Side-chain changes in a nanobody against a DOMON domain-containing protein

The target was a DOMON domain-containing protein from Spirochaetaceae.

Target sequence: MKKKFFLILMICLLSIPAFSEQRIEEKGFILVWETEADKLVVTLSAETTGWIAFGIGATSVMRDANIIMLWVDDEMGIAMAEDHFGTGKFKHASDIDLGGSQDVQVLTGRQTEDTTEITFTIPLDSGDEYDTVLERGEVYRLLLASNKSDKITWKHNSKYAADIEIR

Starting nanobody, numbered sequentially along the chain: EVQLVESGGGLVQAGGSLRLSCAASGSISSINRMGWYRQAPGKQRVVVASITSDGSTKYSNSVKGRFTISRDNAKNTVYLQMNSLKPEDTAVYYCWLADASFIYYWGQGTQVTVSS

Co-folded model of the target and the binder:
């Protein structure tokens, strides 16, 4: 179905730009991203009621990635975010603990019985030494992860990685 | 541009009280929600309290009955009255607001230290 439908859309390129949306659906993650002025607007959904994570700009596993940890607070139903930095292949720390700043902005978040979905923004260039500068037309390493718990740990239950273009 | 200026942090003994204030200045078209969160070093940040544009309040279970969020519409100011303070309330407290366009603005934080 997908392959045949995709071919049909390619034939109709002049009438509908069917694949302009920047989107990934893999391993229970749904990610949509779009540039808007000086910001990247991101919607991330995963099959969990725990934390979800978006990382971009890794050079080796998690090293050098700007990592956004996201969750919906169980008590108040408010979406929360922490800006982290990949300090090594298998470790990350909060930007605040490293002397940086928190530049993530949460727009909306909701949690169902089995799914968390959060929309947030990050600046393309925060001016922070701990954030990757994102340039339109460039390709970056994407990391997605999730966990069953809202407690931020290095362990995750599910993960996905790819290279994406920021258009 | 909107700026948030926090005040009222400090050192206090357990059982004491502090009142935090956060004044918003600049071009504010409409406020959707205001609130406070806190973060201790090496700990995950947690939401403390929030107040909506219609005045509805919410509190985390750890502060219910001890903390009160309120606002002064004329001054675009949000307050956090913190009573019966405990050592576990020690953290940097940040205010935030979200406007009608879902743009969040943050304070730089104010330190609250509760000694035994």
């Amino acid at each position: 179905m997908k392959k045949k439908f995709f071919l049909i859309l390619m034939i109709c390129l002049l009438s509908i730009p069917a694949f302009s949306e920047q989107r990934i659906e893999e391993k229970g993650f749904i990610l949509v991203w779009e540039t808007e002025a000086d910001k990247l607007v991101v919607t991330l959904s995963a099959e969990t009621t725990g934390w979800i994570a978006f990382g971009i700009g890794a050079t080796s596993v998690m090293r050098d990635a700007n990592i956004i940890m996201l969750w919906v607070d169980d008590e108040m139903g408010i979406a929360m975010a922490e800006d982290h930095f990949g300090t090594g292949k298998f470790k990350h720390a909060s930007d605040i603990d490293l002397g940086g700043s928190q530049d993530v902005q949460v727009l909306t978040g909701r949690q169902t019985e089995d799914t968390t979905e959060i929309t947030f923004t990050i600046p393309l260039d925060s001016g922070d030494e701990y954030d990757t500068v994102l340039e339109r037309g460039e390709v970056y390493r994407l990391l997605l992860a999730s966990n069953k718990s809202d407690k931020i740990t290095w362990k995750h239950n599910s993960k996905y990685a790819a290279d994406i273009e920021i258009r | 541009e909107v700026q948030l200026v926090e005040s009222g942090g400090g050192l206090v003994q357990a059982g004491g009280s502090l009142r935090l204030s956060c004044a918003a200045s600049g071009s504010i078209s409409s406020i959707n929600r205001m609130g406070w969160y806190r973060q201790a070093p090496g700990k995950q940040r947690v939401v403390v309290a929030s107040i909506t544009s219609d005045g509805s309040t919410k509190y985390s279970n750890s502060v219910k009955g001890r903390f009160t969020i309120s606002r002064d519409n004329a001054k675009n100011t949000v307050y956090l009255q913190m009573n019966s303070l405990k050592p576990e309330d020690t953290a940097v407290y940040y205010c935030w607001l979200a406007d009608a366009s879902f743009i969040y603005y943050w304070g730089q934080g104010t330190q609250v230290t509760v000694s035994s």

All structures and binding outcomes described here were computed, not measured.

1. The first step made Asp54→Gly + Phe102→Tyr + Tyr104→Phe in the binder. Asp54 had no steady contact, Phe102 grazed target Leu107, and Tyr104 lay against target Val106, its backbone hydrogen-bonded to target Gln105. With these changes, binding was predicted to weaken, and the starting design remained the incumbent. No reliable pose emerged, leaving the cause open.

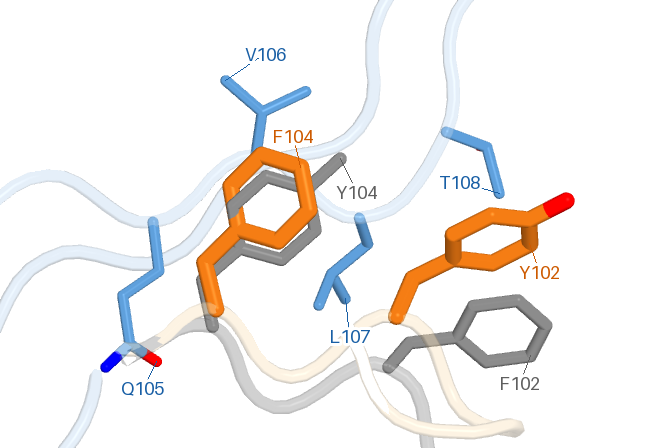
Tyr104→Phe and Phe102→Tyr near target Gln105 to Thr108, with old side chains gray, new ones orange and target residues blue. Throughout, dashed lines are the polar contacts of just the one model drawn; the text goes by what most predictions agree on, which may be fewer bonds.

2. Lys58→Val + Tyr59→Trp + Ile103→Gln replaced a lysine resting on target Met76 and two residues that brushed target Met76 and Gln105, respectively. Carrying these changes, the binder was expected to attach far less firmly. It could not be placed with confidence, although disturbed packing around Met76 was one possible cause.

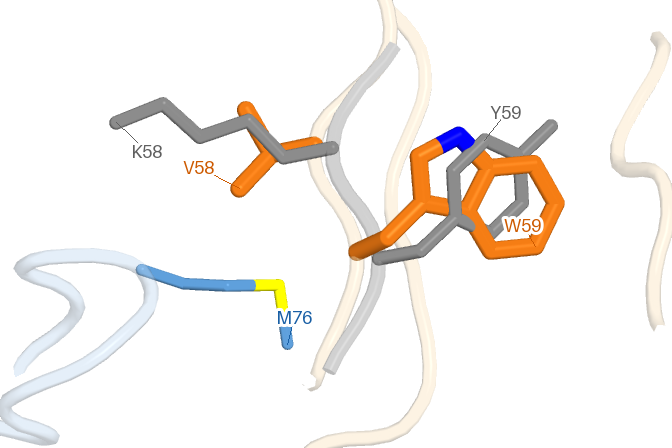
Lys58→Val and Tyr59→Trp beside target Met76.

3. Ser50→Gly + Tyr59→Phe + Tyr104→Glu altered two marginal neighbours of target Met76 and the tyrosine on target Val106. The changes left the modelled hold far looser than the incumbent's, with no dependable pose. A carboxylate would plausibly be a poor substitute for a ring beside nonpolar valine.

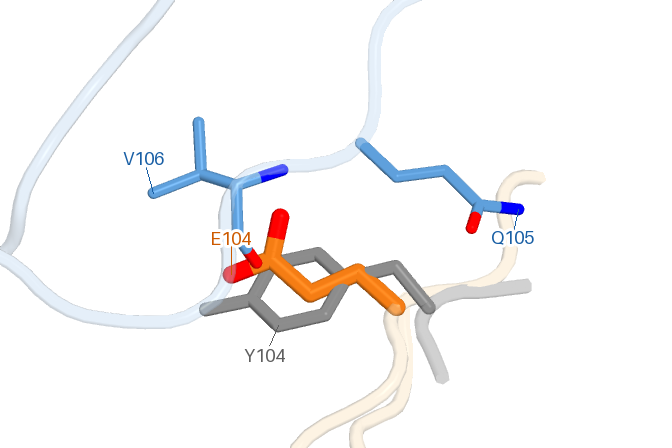
Tyr104→Glu beside target Gln105 and Val106.

4. Tyr59→Phe + Tyr104→Val changed the tyrosines that skimmed target Met76 and leaned on target Val106. Once both changes were introduced, the nanobody became a much weaker predicted binder. Its pose was uncertain, but the result suggested that hydrophobicity alone might not suffice at binder position 104.

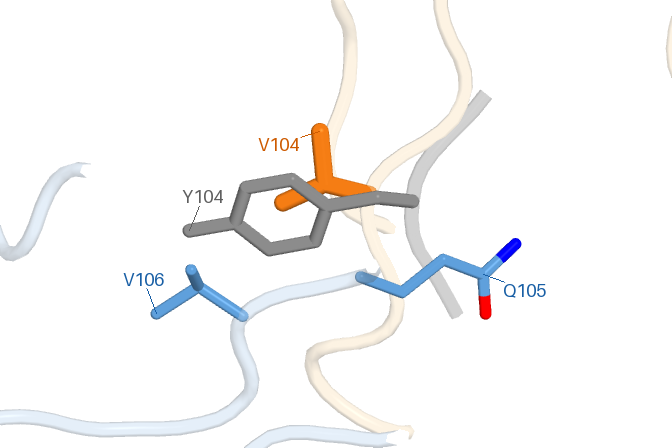
Tyr104→Val beside target Gln105 and Val106.

5. Tyr59→Ile + Phe102→Trp + Tyr104→Ser replaced light contacts with target Met76 and Leu107, along with the ring on target Val106. Modelled with the target, this variant seemed a weaker binder and had no reliable pose. The loss was milder than in step 4, so side-chain size at binder position 104 did not by itself order the results.

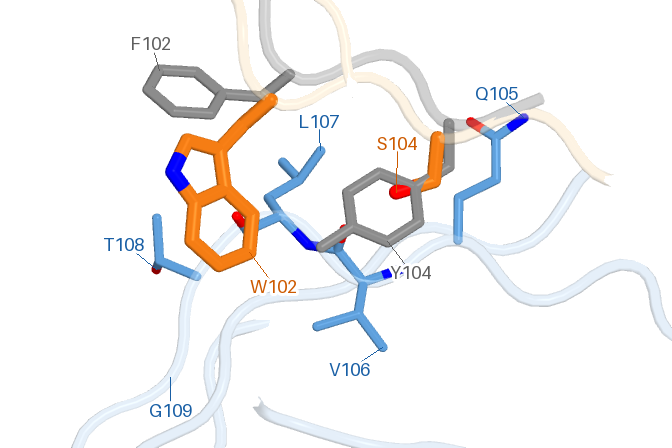
Tyr104→Ser and Phe102→Trp along target Gln105 to Gly109.

6. Phe102→Trp + Tyr104→Trp enlarged the rings that grazed target Leu107 and rested on target Val106. Predicted binding deteriorated. No trustworthy contacts could be assigned, but extra aromatic surface apparently did not make up for the original pair.

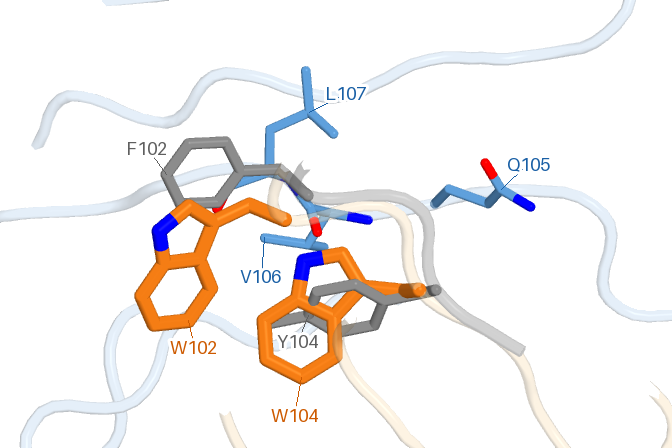
Tyr104→Trp and Phe102→Trp near target Gln105, Val106 and Leu107.

7. Phe102→Asp + Tyr104→Glu put acids in place of the same rings beside target Leu107 and Val106. When they were applied, binding was predicted to weaken sharply. The pose was unresolved, though the cost of stripping water from two charges near nonpolar side chains offered a likely reason.

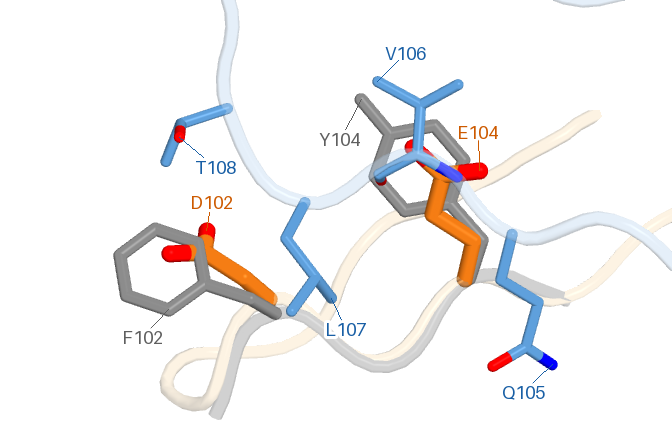
Tyr104→Glu and Phe102→Asp near target Gln105 to Thr108.

8. Phe102→Tyr + Ile103→Met changed residues that only just reached target Leu107 and Gln105, respectively. Carrying this pair, the binder was expected to attach more firmly, and it became the incumbent. Tyr102 brushed target Leu107 and Thr108, while Met103 settled against Leu107. Flexible, nonpolar methionine may have suited that leucine, although neither change was tested alone.

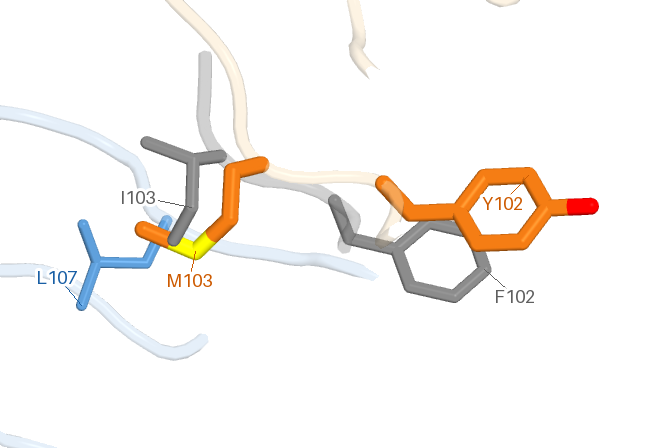
Ile103→Met and Phe102→Tyr beside target Leu107.

9. Asp54→Gly + Thr57→Ala + Tyr59→Ala shortened three side chains in the binder's CDR2 region, of which only Tyr59 grazed the target, at Met76. The changes left the computed hold tighter and were carried forward. Ala59 still grazed Met76, the other two made no steady contact, and binder Trp106 lost its packing against target Met80, so the contacts did not explain the gain. Two changes from step 1 had now appeared in improved designs, casting suspicion on the third, Tyr104→Phe.

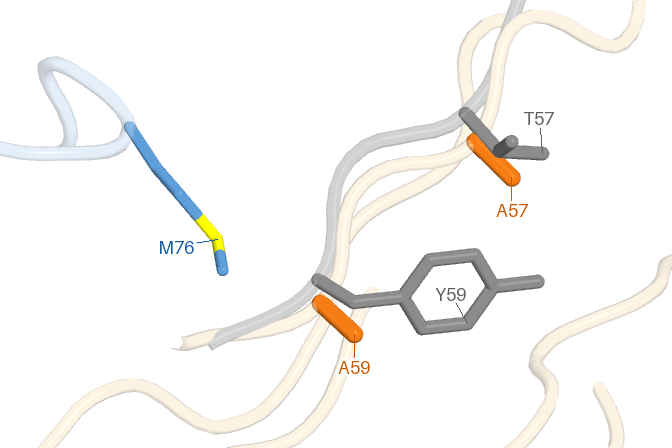
Tyr59→Ala and Thr57→Ala, shown with target Met76.

10. Ser50→Phe + Trp96→Met replaced a serine at the edge of target Met76 and a tryptophan lying against target Ile78. Once these were introduced, the nanobody became a far weaker predicted binder, without a credible pose. Crowding by the phenylalanine or loss of the broad indole surface could have been responsible.

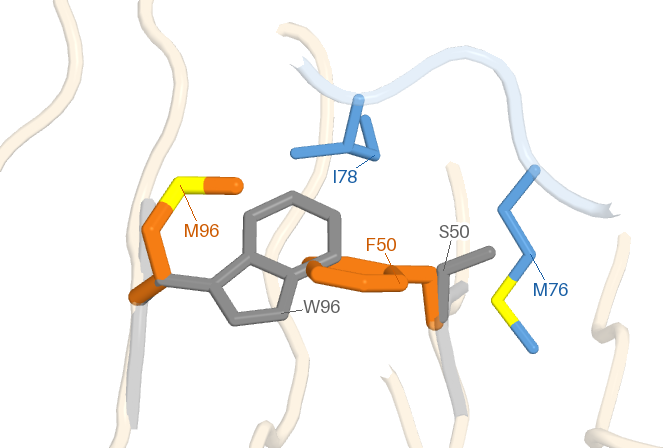
Trp96→Met and Ser50→Phe near target Met76 and Ile78.

11. Next came Arg33→Glu + Tyr104→Gly. Arg33 had hydrogen-bonded to the backbone of target Met76 and touched target Ile78, while Tyr104 by now rested on target Ala79 and Val106. The modelled variant seemed a much weaker binder. Glu33 scarcely reached Ile78, and Gly104 made only a backbone hydrogen bond to target Gln105. Binder Trp106 gained contact with target Val104, apparently too little to offset the lost arginine bond and ring packing.

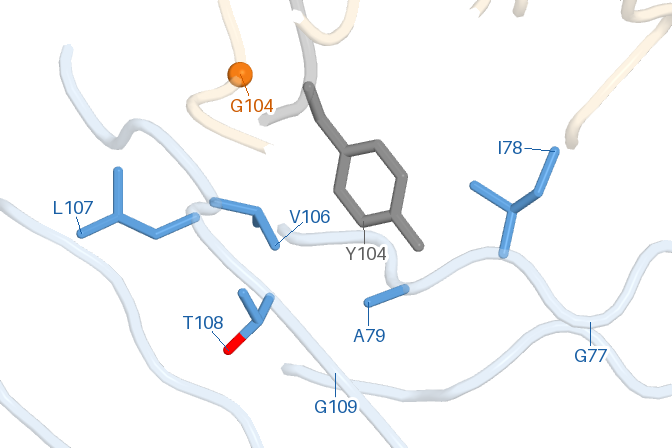
Tyr104→Gly among target Gly77 to Ala79 and Val106 to Gly109.

12. Lys58→Ile + Ala59→Ser + Tyr105→Met changed the lysine on target Met76 and two residues lightly touching target Met76 and Gln105, respectively. Predicted binding deteriorated greatly. All three replacements kept the same contacts, which therefore offered no explanation.

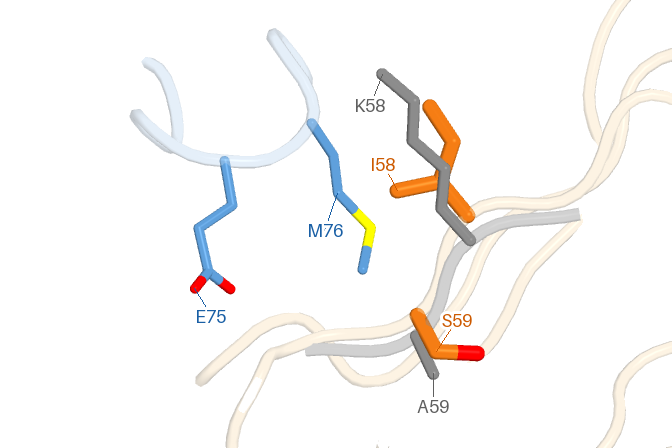
Lys58→Ile and Ala59→Ser near target Glu75 and Met76.

13. Ser29→Gly + Ala98→Glu + Ala100→Val altered three binder loop residues with no steady target contact. With these applied, binding was predicted to strengthen greatly, and the variant became the incumbent. The new residues made no steady contact either. Elsewhere, binder Val47 gained packing against target Ile78 as binder Arg33 lost it, and target Thr108 gained packing from binder Met103 and a hydrogen bond from the backbone of binder Tyr102. The effect was probably indirect, perhaps through the shape of the CDR3 loop, and no single change could be credited.

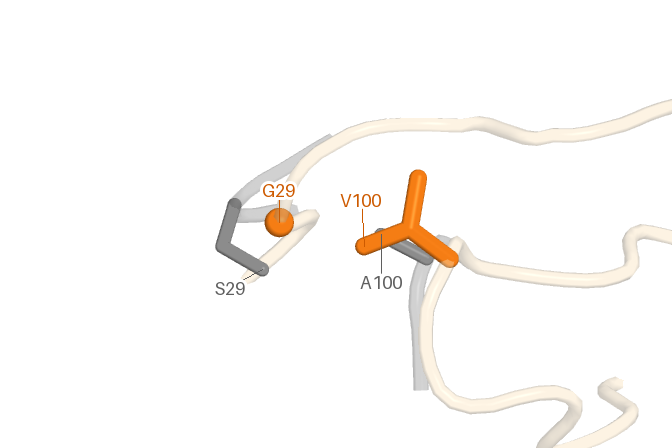
Ser29→Gly and Ala100→Val, with no target residue near enough to be drawn.

14. Arg33→Tyr + Lys58→Asn + Tyr102→Ser replaced the arginine bonded to the backbone of target Met76, the lysine resting on that methionine, and the tyrosine whose backbone bonded to target Thr108. So changed, the binder was expected to attach far less firmly. Asn58 kept its packing, but both hydrogen bonds disappeared. Binder Tyr104 also lost its packing against target Leu107 and Thr108 and its bond to target Gly109, suggesting that its seating depended on other residues.

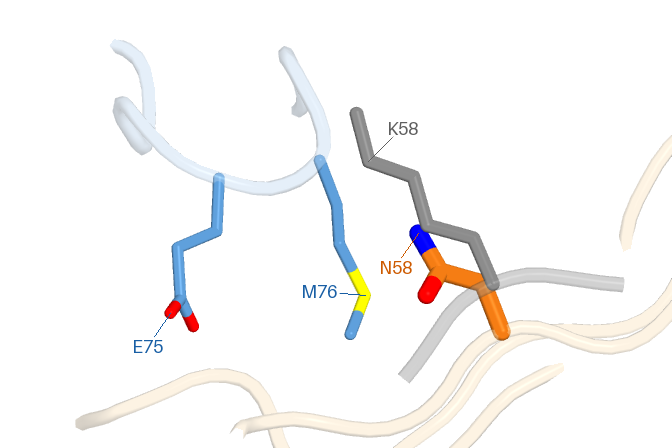
Lys58→Asn near target Glu75 and Met76.

15. This step made Arg33→Phe + Ser50→Val + Tyr104→Asp. Arg33 had bonded to target Met76, which Ser50 skimmed. In the incumbent, Tyr104 nestled among target Ile78, Ala79, Val106, Leu107 and Thr108, hydrogen-bonded to the target backbone at Ala79 and Gly109, and paired its own backbone with that of Leu107. The changes left the predicted hold far looser, with no reliable pose. A short, charged aspartate probably suited that largely nonpolar site poorly, and phenylalanine could not supply the arginine's hydrogen bond.

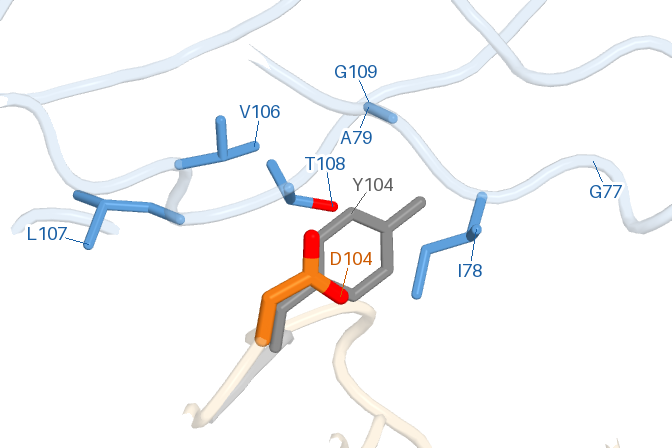
Tyr104→Asp among target Gly77 to Ala79 and Val106 to Gly109.

16. Tyr102→Arg + Tyr104→Trp replaced the residue bonded to target Thr108 and the tyrosine seated between target Ala79 and Gly109. Once they were introduced, the nanobody became a far weaker predicted binder. Arg102 kept the backbone bond and added a bond to Gly109. Trp104 retained much of the packing and the backbone pairing but neither side-chain hydrogen bond, and binder Met103 lost its packing against Thr108. The indole seemingly could not stand in for the tyrosine hydroxyl.

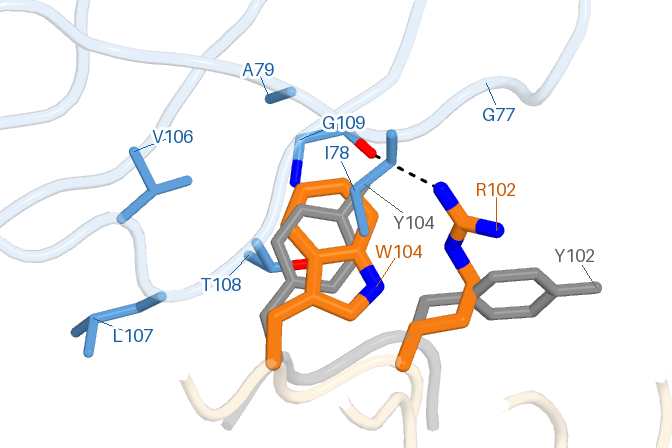
Tyr104→Trp and Tyr102→Arg near target Gly77 to Ala79 and Val106 to Gly109.

17. Tyr102→Gly + Tyr104→Trp changed the same tyrosines, bonded to target Thr108 and to target Ala79 and Gly109, respectively. In the modelled complex, the variant seemed a much weaker binder. Gly102 lost the Thr108 bond, while Trp104 kept its backbone pairing but packed only against target Ile78 and Thr108. Binder Met103 lost its Thr108 packing, and binder Asn61 its backbone bond to target Glu75. Tryptophan, shared with step 16, was a plausible cause, though never isolated.

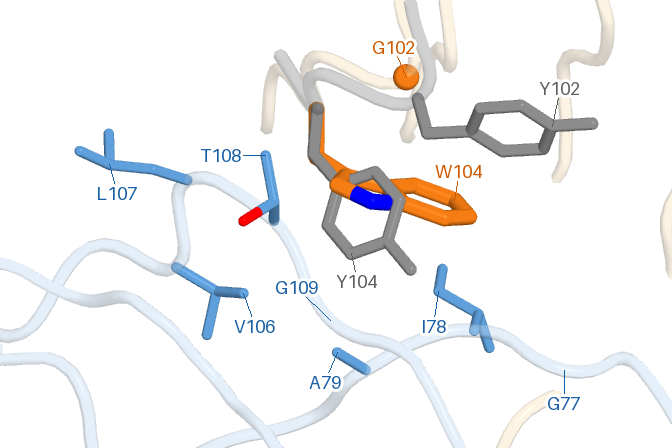
Tyr104→Trp and Tyr102→Gly near target Gly77 to Ala79 and Val106 to Gly109.

The best design was the incumbent from step 13, predicted to bind far better than the start and modelled with a confident interface. It carried Ser29→Gly + Asp54→Gly + Thr57→Ala + Tyr59→Ala + Ala98→Glu + Ala100→Val + Phe102→Tyr + Ile103→Met.

Final sequence: EVQLVESGGGLVQAGGSLRLSCAASGSIGSINRMGWYRQAPGKQRVVVASITSGGSAKASNSVKGRFTISRDNAKNTVYLQMNSLKPEDTAVYYCWLEDVSYMYYWGQGTQVTVSS

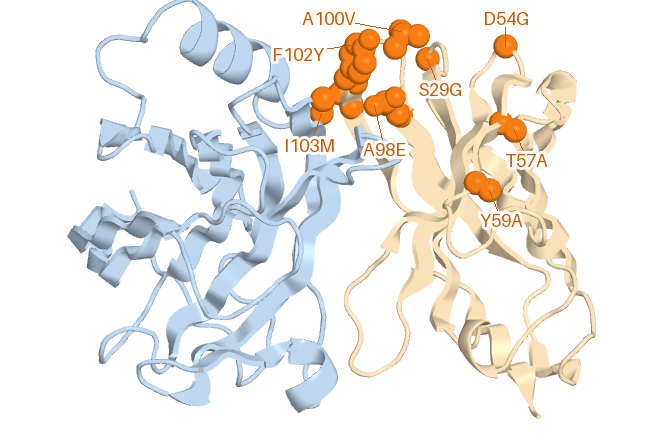
The whole final complex, with the target pale blue, the binder pale orange and side chains that differ from the start as orange spheres.

The predictions favored a binder that covered the nonpolar side chains of the target's strands while hydrogen-bonding to their backbone. Tyrosine at binder position 104 did both. Around it, the favored design used Met103 against target Leu107 and Thr108, the Tyr102 backbone against target Thr108, and the large rings of Trp96 and Trp106 over target Ile78, with Trp106 also reaching target Met80, Gln105 and Val106.

The binder's framework, never varied, carried much of the remaining interface. Tyr37 and Val47 supplied nonpolar surface for target Met80, and the long polar Gln44 and Arg45 lay against target Trp71 while bonding to the target backbone. Binder Gln39, Gly42 and Asn61 bonded to target Glu82, Asp97 and Glu75, respectively. At target Met76, the predictions favored keeping binder Arg33 as a hydrogen-bond donor and Lys58 for packing, with small residues at binder positions 54, 57 and 59. Away from direct contact, they favored binder Gly29, Glu98 and Val100 as a set.

The predictions disfavored every variant that replaced binder Arg33, Ser50, Lys58, Trp96 or Tyr104, although those changes always came with others. The most consistent warning was against replacing Tyr104, whether with an acid, a smaller side chain or another aromatic ring.